# Recognition of a Streptomyces WXG100 protein by a helical minibinder

The surface covered by the binder was largely helical, with exposed tryptophan and tyrosine rings among arginines and acidic side chains, and a short loop beside a proline-containing turn. It belonged to a WXG100 family type VII secretion target from Streptomyces, and the binder was a 94-residue miniprotein.

Target sequence: MAHTLDELVAMQRAADQARNRVEELRDSFGPPAHHTWTDVQTDTYETAWRAWRDLARDVQAAVTRYAKDEEKPRNAVEEEVRRTARHPPPAP

Starting design: MSKKEEDKKILKEFIKFAEEIVAAESIEEEDKIIEEAAKKFGKDIAFKIAAAAHDYFVLLDGGEDLSEEEIAEKMKKELEDILDVVKELRRKAQ

Predicted structure:
Amino acid sequence: MAHTLDELVAMQRAADQARNRVEELRDSFGPPAHHTWTDVQTDTYETAWRAWRDLARDVQAAVTRYAKDEEKPRNAVEEEVRRTARHPPPAP
Amino acid sequence: MSKKEEDKKILKEFIKFAEEIVAAESIEEEDKIIEEAAKKFGKDIAFKIAAAAHDYFVLLDGGEDLSEEEIAEKMKKELEDILDVVKELRRKAQ
């Protein structure tokens, strides 16, 4: 199924939220090099990590498909999607 | 082999595993690499190596305004900190 630019932006926002979750867990549990994480902490982190990586891969695939379909440079599409997702428009 | 040479070899292995994780094309490939590191160094050290490689991904995704070169150097520094953990474990085991 082809995606619209708005759908790419929504996918990027979901990926960014997952990335923020990974960062939040890391900040909460402390740097792994200087802390021994419990099994529960490690499992929680790995679940969040996998979720982010899956979403990030979905975004990358969708960006590639969109750029091909619209005959646009892939890097330009990726940059616009990231920029738009990270600078949301004013609420209606 | 001197302790200094042994430490260099261990760090090289840490870097190798971390770079393989960075280059992995799937979660399944990453899991296999982490499992191999765990066979050599134990589960805790293997996870720390993976976490260092994960930090590379986070920084590369645009969390910092850093070159790939600078991000790789940060990862290497984290791996050096992990080596310090190994050194401390050896000291306690004597």

All structures and effects on binding described here came from computational prediction, not from laboratory measurement.

In the starting design, binder helix 3 ran from the target's P32, past W49 and W52, to R19, R82 and R86. Binder helix 2 lay against target W49, R50 and R53. Each trial altered the current lead, meaning the best design up to that point.

## 1. D55Q

Judged against the starting design, the D55Q variant's predicted hold on the target was firmer. In binder helix 3, D55 had only grazed target R26, whereas glutamine packed against it. Elsewhere, binder E78 gained a salt bridge to R26, and binder D81 gained packing and a hydrogen bond with target H34. The longer, neutral side chain may have fitted R26 better while leaving its charge available to E78. The variant became the current lead.

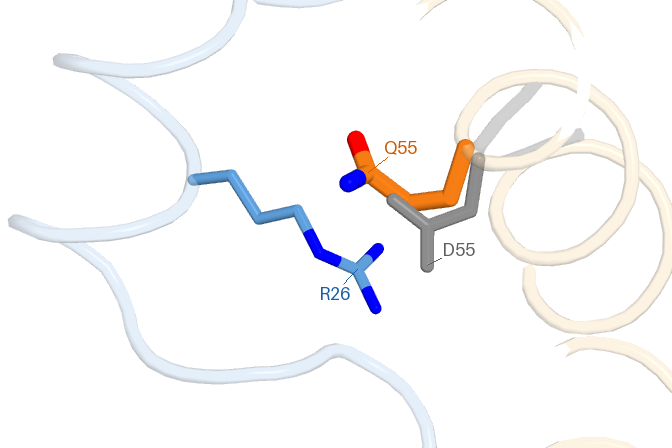
D55Q beside target R26, with the old side chain in gray, the new one in orange and target residues in blue. Throughout, dashed lines are the polar contacts of just the one model drawn; the text follows the consensus of the predictions, so the two can differ.

## 2. K48R

Predicted binding by the K48R variant trailed that of the current lead. In helix 3, K48 had rested on target P32 and donated hydrogen bonds to the backbone of P32 and H35. Arginine kept the P32 contacts but exchanged H35 for T36, and binder E30 lost its hydrogen bond to target W49. Although the charge was conserved, the broader guanidinium group may have seated differently against the loop. K48 was retained.

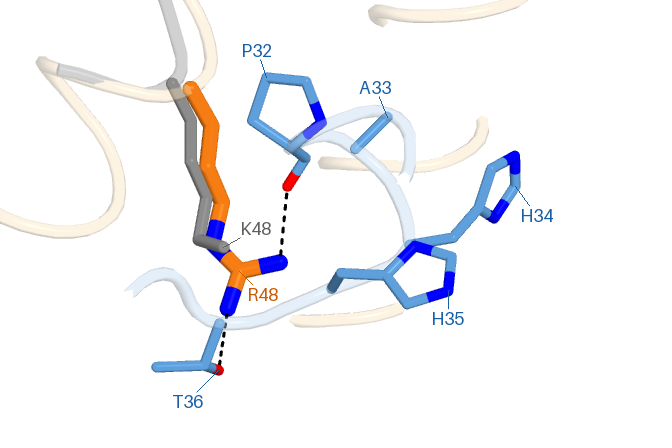
K48R with the target segment from P32 to T36.

## 3. E30P, K48E and F57A

As a result of E30P, K48E and F57A, much predicted affinity was lost. The variant could not be placed reliably on the target, so its contacts were unknown. Previously, binder E30 had bonded to target W49 and R53, K48 to the backbone of P32 and H35, and F57 had lain against W49, W52 and R53. Proline could have distorted helix 2, glutamate could not replace lysine as a hydrogen-bond donor, and alanine offered little packing surface. Their shares in the loss were unresolved, and none was kept.

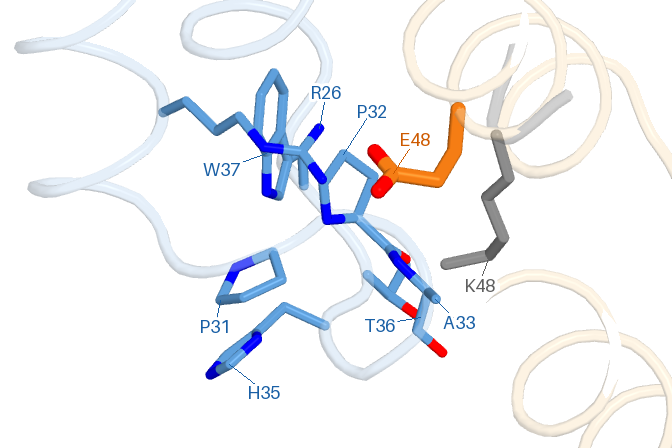
K48E laid onto the earlier design's pose, near target P32, H35 and T36.

## 4. G62Y

Benchmarked against the current lead, the G62Y variant ranked about equally for predicted binding. At the end of helix 3, glycine had scarcely reached target R19 and R86. Tyrosine packed against R19, while binder H54 lost its hydrogen bond to target W49. The added ring brought no evident net benefit and was not adopted.

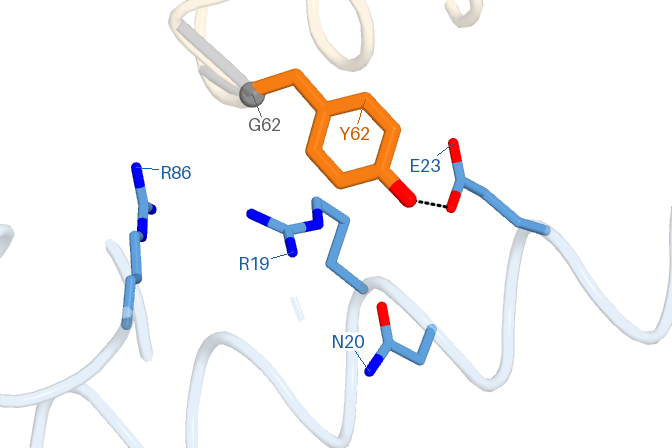
G62Y near target R19, N20, E23 and R86.

## 5. E25R

With E25R, the modelled hold was neither firmer nor looser than the current lead's. In a binder loop, E25 had brushed target R53 and R57, and arginine made no lasting contact. Tolerance of a charge reversal suggested that this side chain contributed little. E25 stayed.

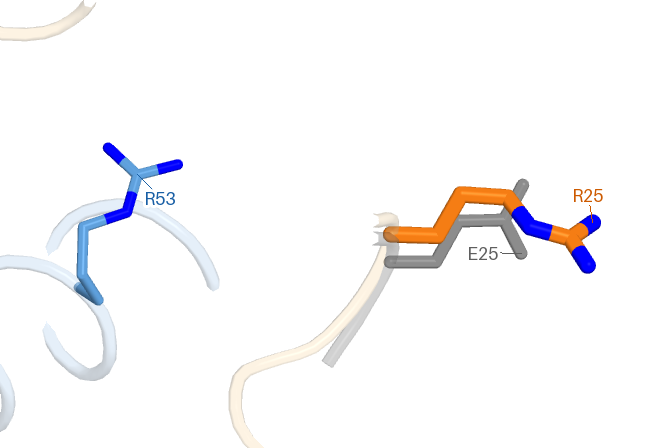
E25R near target R53.

## 6. E30Y

Computed binding by the E30Y variant resembled that of the current lead. The helix 2 glutamate had formed a hydrogen bond to target W49 and a salt bridge to R53. Tyrosine instead packed against and hydrogen-bonded to target E46, which also gained a bond from binder H54. Binder I27 lost its packing with target R53, as did F47 with W37 and Y45. Gains and losses appeared to cancel, and E30 was kept.

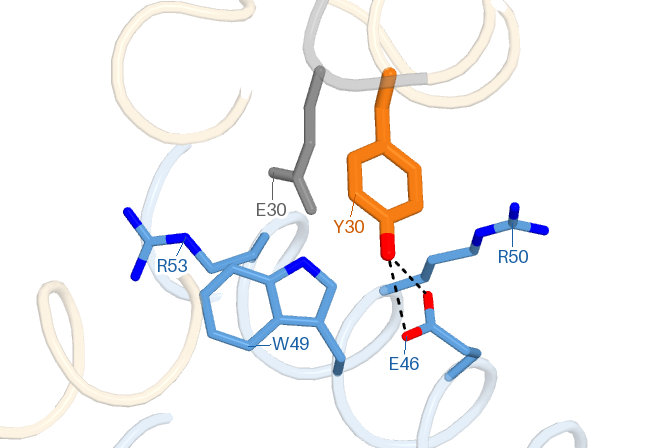
E30Y among target E46, W49, R50 and R53.

## 7. I27H and G62A

With I27H and G62A together, predicted affinity was gained. In helix 2, I27 had lain against target R50 and R53. Histidine packed against R50 and D54 and hydrogen-bonded to D54, plausibly a better match for this charged patch. A62 remained as marginal to target R19 and R86 as glycine had been, although alanine may have steadied helix 3. Neither change was tested alone, and both were carried forward.

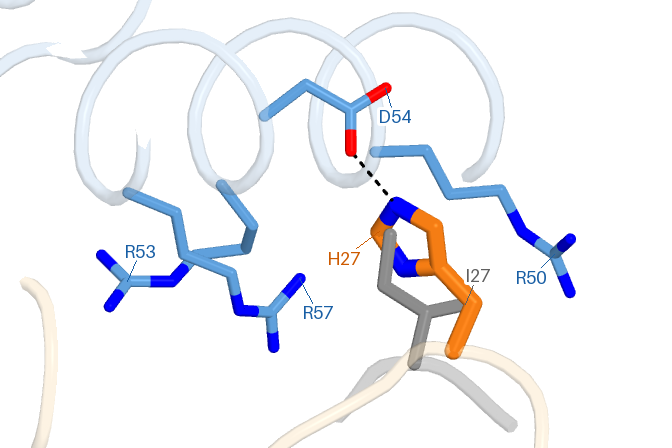
I27H with target R50, R53, D54 and R57.

## 8. H54F

The H54F variant ranked level with the current lead for predicted binding. In helix 3, H54 had both packed against and hydrogen-bonded to target Y45 and W49. Phenylalanine kept only the W49 packing, while binder E30 gained a salt bridge to target R57. The histidine's bonds thus seemed dispensable or open to compensation. The lead was unchanged.

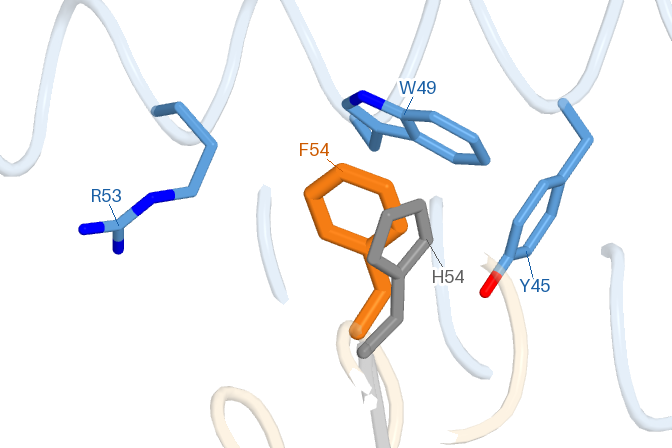
H54F beside target Y45, W49 and R53.

## 9. D81L

Judged against the current lead, D81L left the expected hold neither firmer nor looser. The helix 4 aspartate had met target H34 through packing and a hydrogen bond, whereas leucine lay against A33 and H34. The backbone hydrogen bond between binder E25 and target R57 also disappeared. Nonpolar contact may have made up for the polar losses, but the change was not kept.

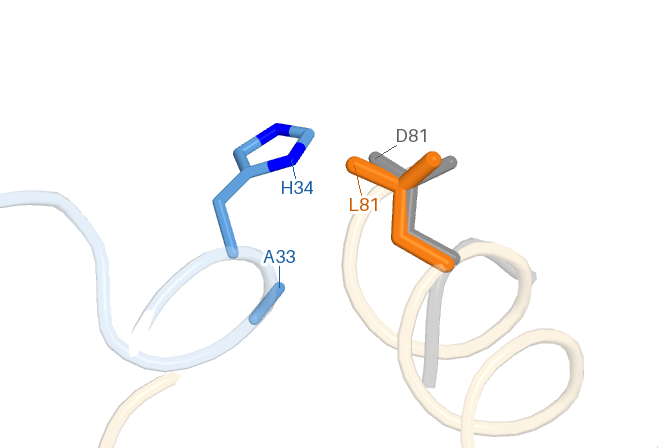
D81L beside target A33 and H34.

## 10. K48L

Modelled binding by the K48L variant resembled that of the current lead. Leucine gave up lysine's hydrogen bonds to the target backbone and packed against P32 and A33, which lost their respective contacts with binder A51 and I82. A positive charge was apparently unnecessary here, so the earlier arginine result more likely reflected shape. K48 remained.

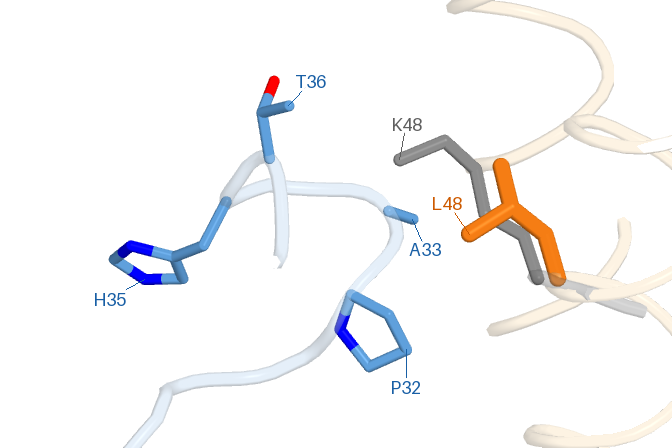
K48L with target P32, A33, H35 and T36.

## 11. F57L

As a result of F57L, computed affinity rose. In helix 3, phenylalanine had contacted target W49, W52 and R53, while leucine engaged only the tryptophans. The smaller aliphatic group may have settled more easily against their rings, although the contacts alone did not explain the gain. This variant became the current lead.

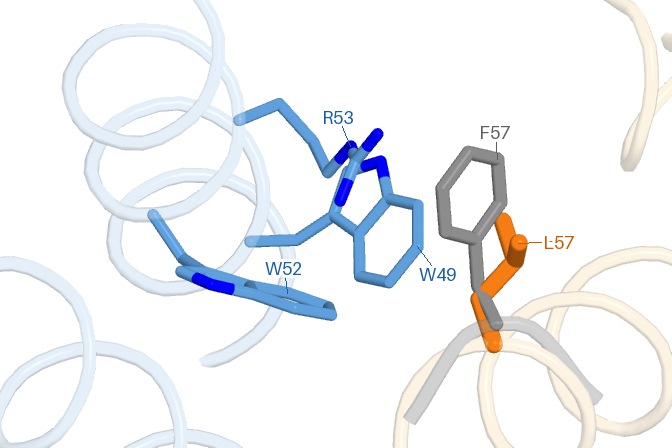
F57L beside target W49, W52 and R53.

## 12. E25Q, D31F and F47Y

Set against the current lead, the variant with E25Q, D31F and F47Y ranked about equally for predicted binding. Binder Q25 lost the backbone hydrogen bond with target R57. In helix 2, F31 offered no steady contact in place of aspartate's salt bridge to target R50. In helix 3, F47 had nestled among target P32, W37, T42, Y45 and E46, but tyrosine retained only T42 and E46. The contacts did not explain why these losses were tolerated. None of the changes was kept.

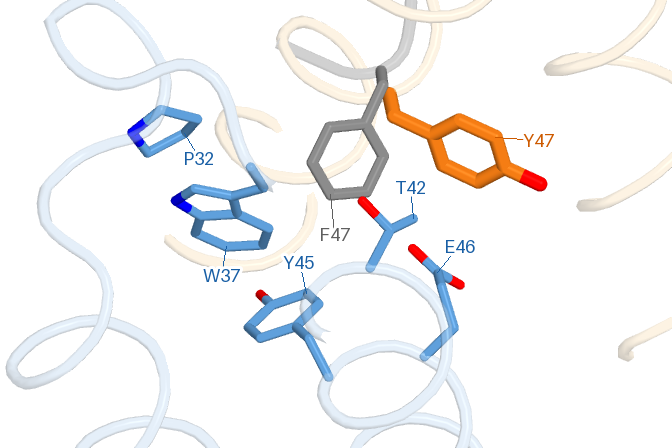
F47Y among target P32, W37, T42, Y45 and E46.

## 13. K8E

The K8E variant's predicted hold was no firmer or looser than the current lead's. Neither side chain at this helix 1 position made steady contact with the target, which probably accounted for the indifference to charge. K8 was retained.

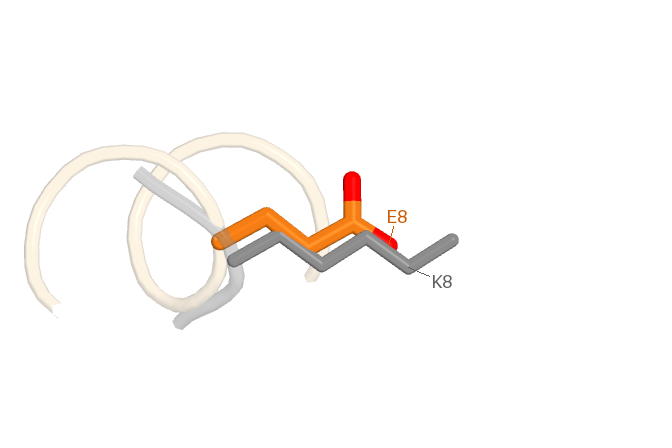
K8E, with no target residue close enough to be drawn.

## 14. A62D

Expected binding by the A62D variant was similar to that of the current lead. Alanine's backbone hydrogen bond with target R86 gave way to packing and a salt bridge with R19. The new carboxylate also lay near target E23, where repulsion may have offset the attraction. A62 stayed.

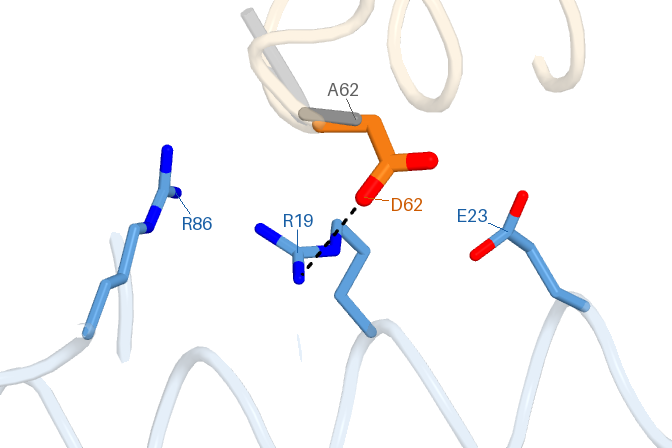
A62D near target R19, E23 and R86.

## 15. F47I, K48F and G63S

With F47I, K48F and G63S, predicted affinity was lost. Binder I47 merely grazed target T42, giving up phenylalanine's broad packing. F48 lay against target P32 and A33 without lysine's hydrogen bonds, and S63, in a loop, lost glycine's faint contact with target R86.

Binder D61 also lost its salt bridge to R86, and I82 its packing with target A33. New contacts from binder A51, A62 and E64 to target R26, R19 and R86, respectively, did not compensate. Loss of the ring at position 47 was a plausible cause, but it was not isolated. The variant was set aside.

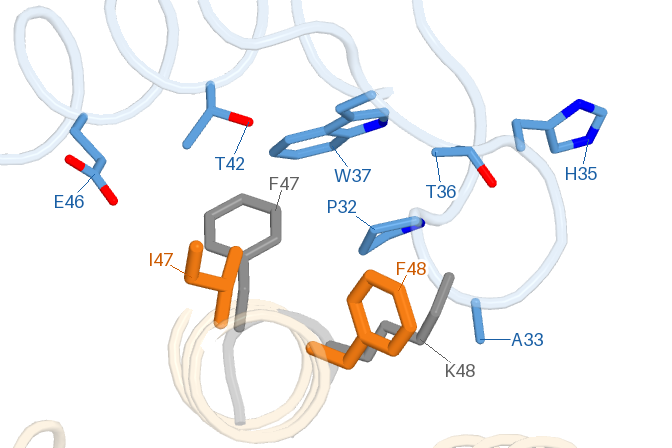
F47I and K48F near target P32, A33, W37, T42 and E46.

## 16. A23K, D31E and I34K

Benchmarked against the current lead, the variant with A23K, D31E and I34K ranked higher for predicted binding. In helix 2, K34 formed a salt bridge to target E46 where isoleucine had made no steady contact. E31 gave up aspartate's bridge to target R50 and approached the like charge of E46. Position 23, in helix 1, had no lasting contact before or after. The new bridge was the most visible favorable feature, but credit could not be assigned to one change. All three were carried forward.

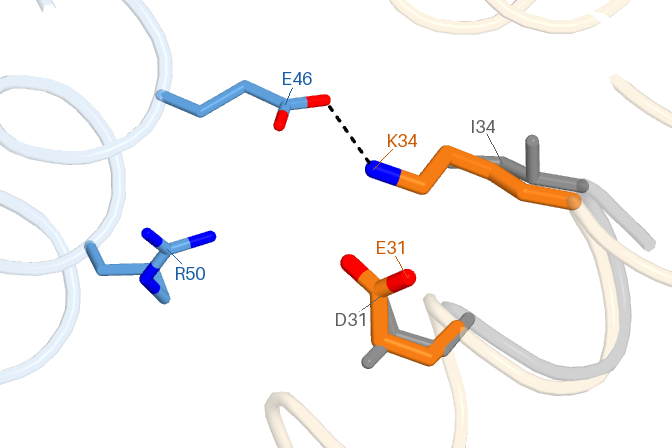
D31E and I34K with target E46 and R50.

## 17. K34S and D44L

After K34S and D44L, the modelled hold was about as firm as the current lead's. Serine removed the bridge to target E46, while position 44 in helix 3 still only brushed target T36. Binder E31 was no longer close to E46, V58 lost its packing with target R19, and D61 lost a backbone hydrogen bond with target R82. Relief of repulsion may have balanced these losses, or the K34 bridge may have mattered little. The lead was unchanged.

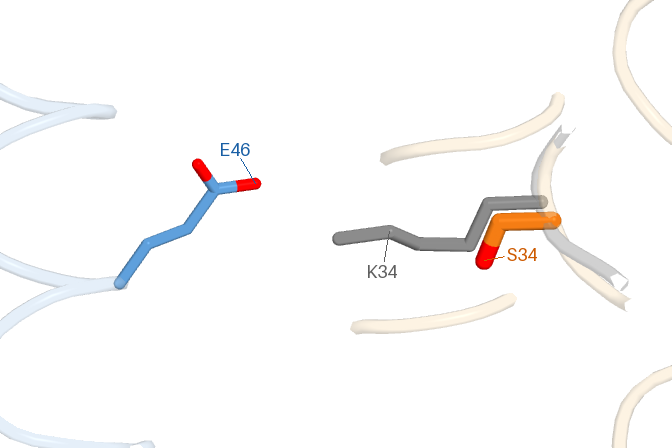
K34S near target E46.

## 18. F47Y and D61E

Predicted binding by the variant with F47Y and D61E fell behind that of the current lead. Y47 packed only against target T42, and binder E30 came near the like charge of target E46. In helix 3, D61 had formed salt bridges and backbone hydrogen bonds with target R19, R82 and R86. Glutamate still packed against R19 and W52, but of those polar links it kept only the R82 bridge. Because F47Y had been tolerated in trial 12, the longer acid seemed the likelier cause, although neither change was tested alone. Neither was kept.

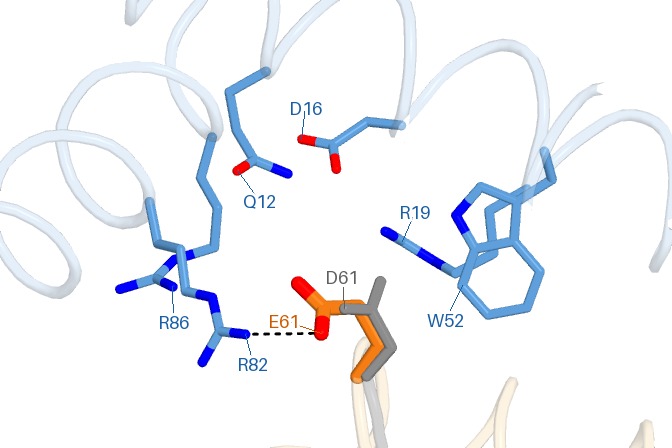
D61E among target D16, R19, W52, R82 and R86.

## The final design and the target's preferences

The best design was that of trial 16, which carried A23K, I27H, D31E, I34K, D55Q, F57L and G62A. It ranked far above the start for predicted binding, and its interface was modelled with confidence.

Final design: MSKKEEDKKILKEFIKFAEEIVKAESHEEEEKIKEEAAKKFGKDIAFKIAAAAHQYLVLLDAGEDLSEEEIAEKMKKELEDILDVVKELRRKAQ

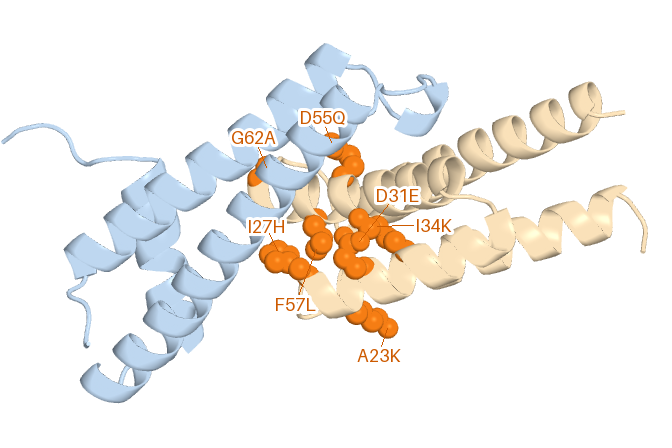
The final complex, with the target in pale blue, the binder in pale orange and side chains that differ from the start as orange spheres.

The predictions favored an interface carried by binder helix 3. The clearest preferences, each shown by a single change, were glutamine over aspartate at 55, against target R26, and leucine over phenylalanine at 57, against target W49 and W52. Combined changes gave less direct support for phenylalanine at 47, among target P32, W37 and Y45, and for a short acid at 61, among R19, R82 and R86. On helix 2, the favored designs placed histidine at 27 beside target D54 and lysine at 34 near E46, although that lysine appeared replaceable.

Binder position 48 accepted lysine or leucine, and 54 accepted histidine or phenylalanine. Charge reversals at 8 and 25 and the larger side chains tried at 62 brought no predicted benefit. The predictions disfavored arginine at 48 and the combinations that removed the ring at 47 or lengthened the acid at 61. They weighed most heavily against a proline in helix 2 combined with an acid at 48 and alanine at 57.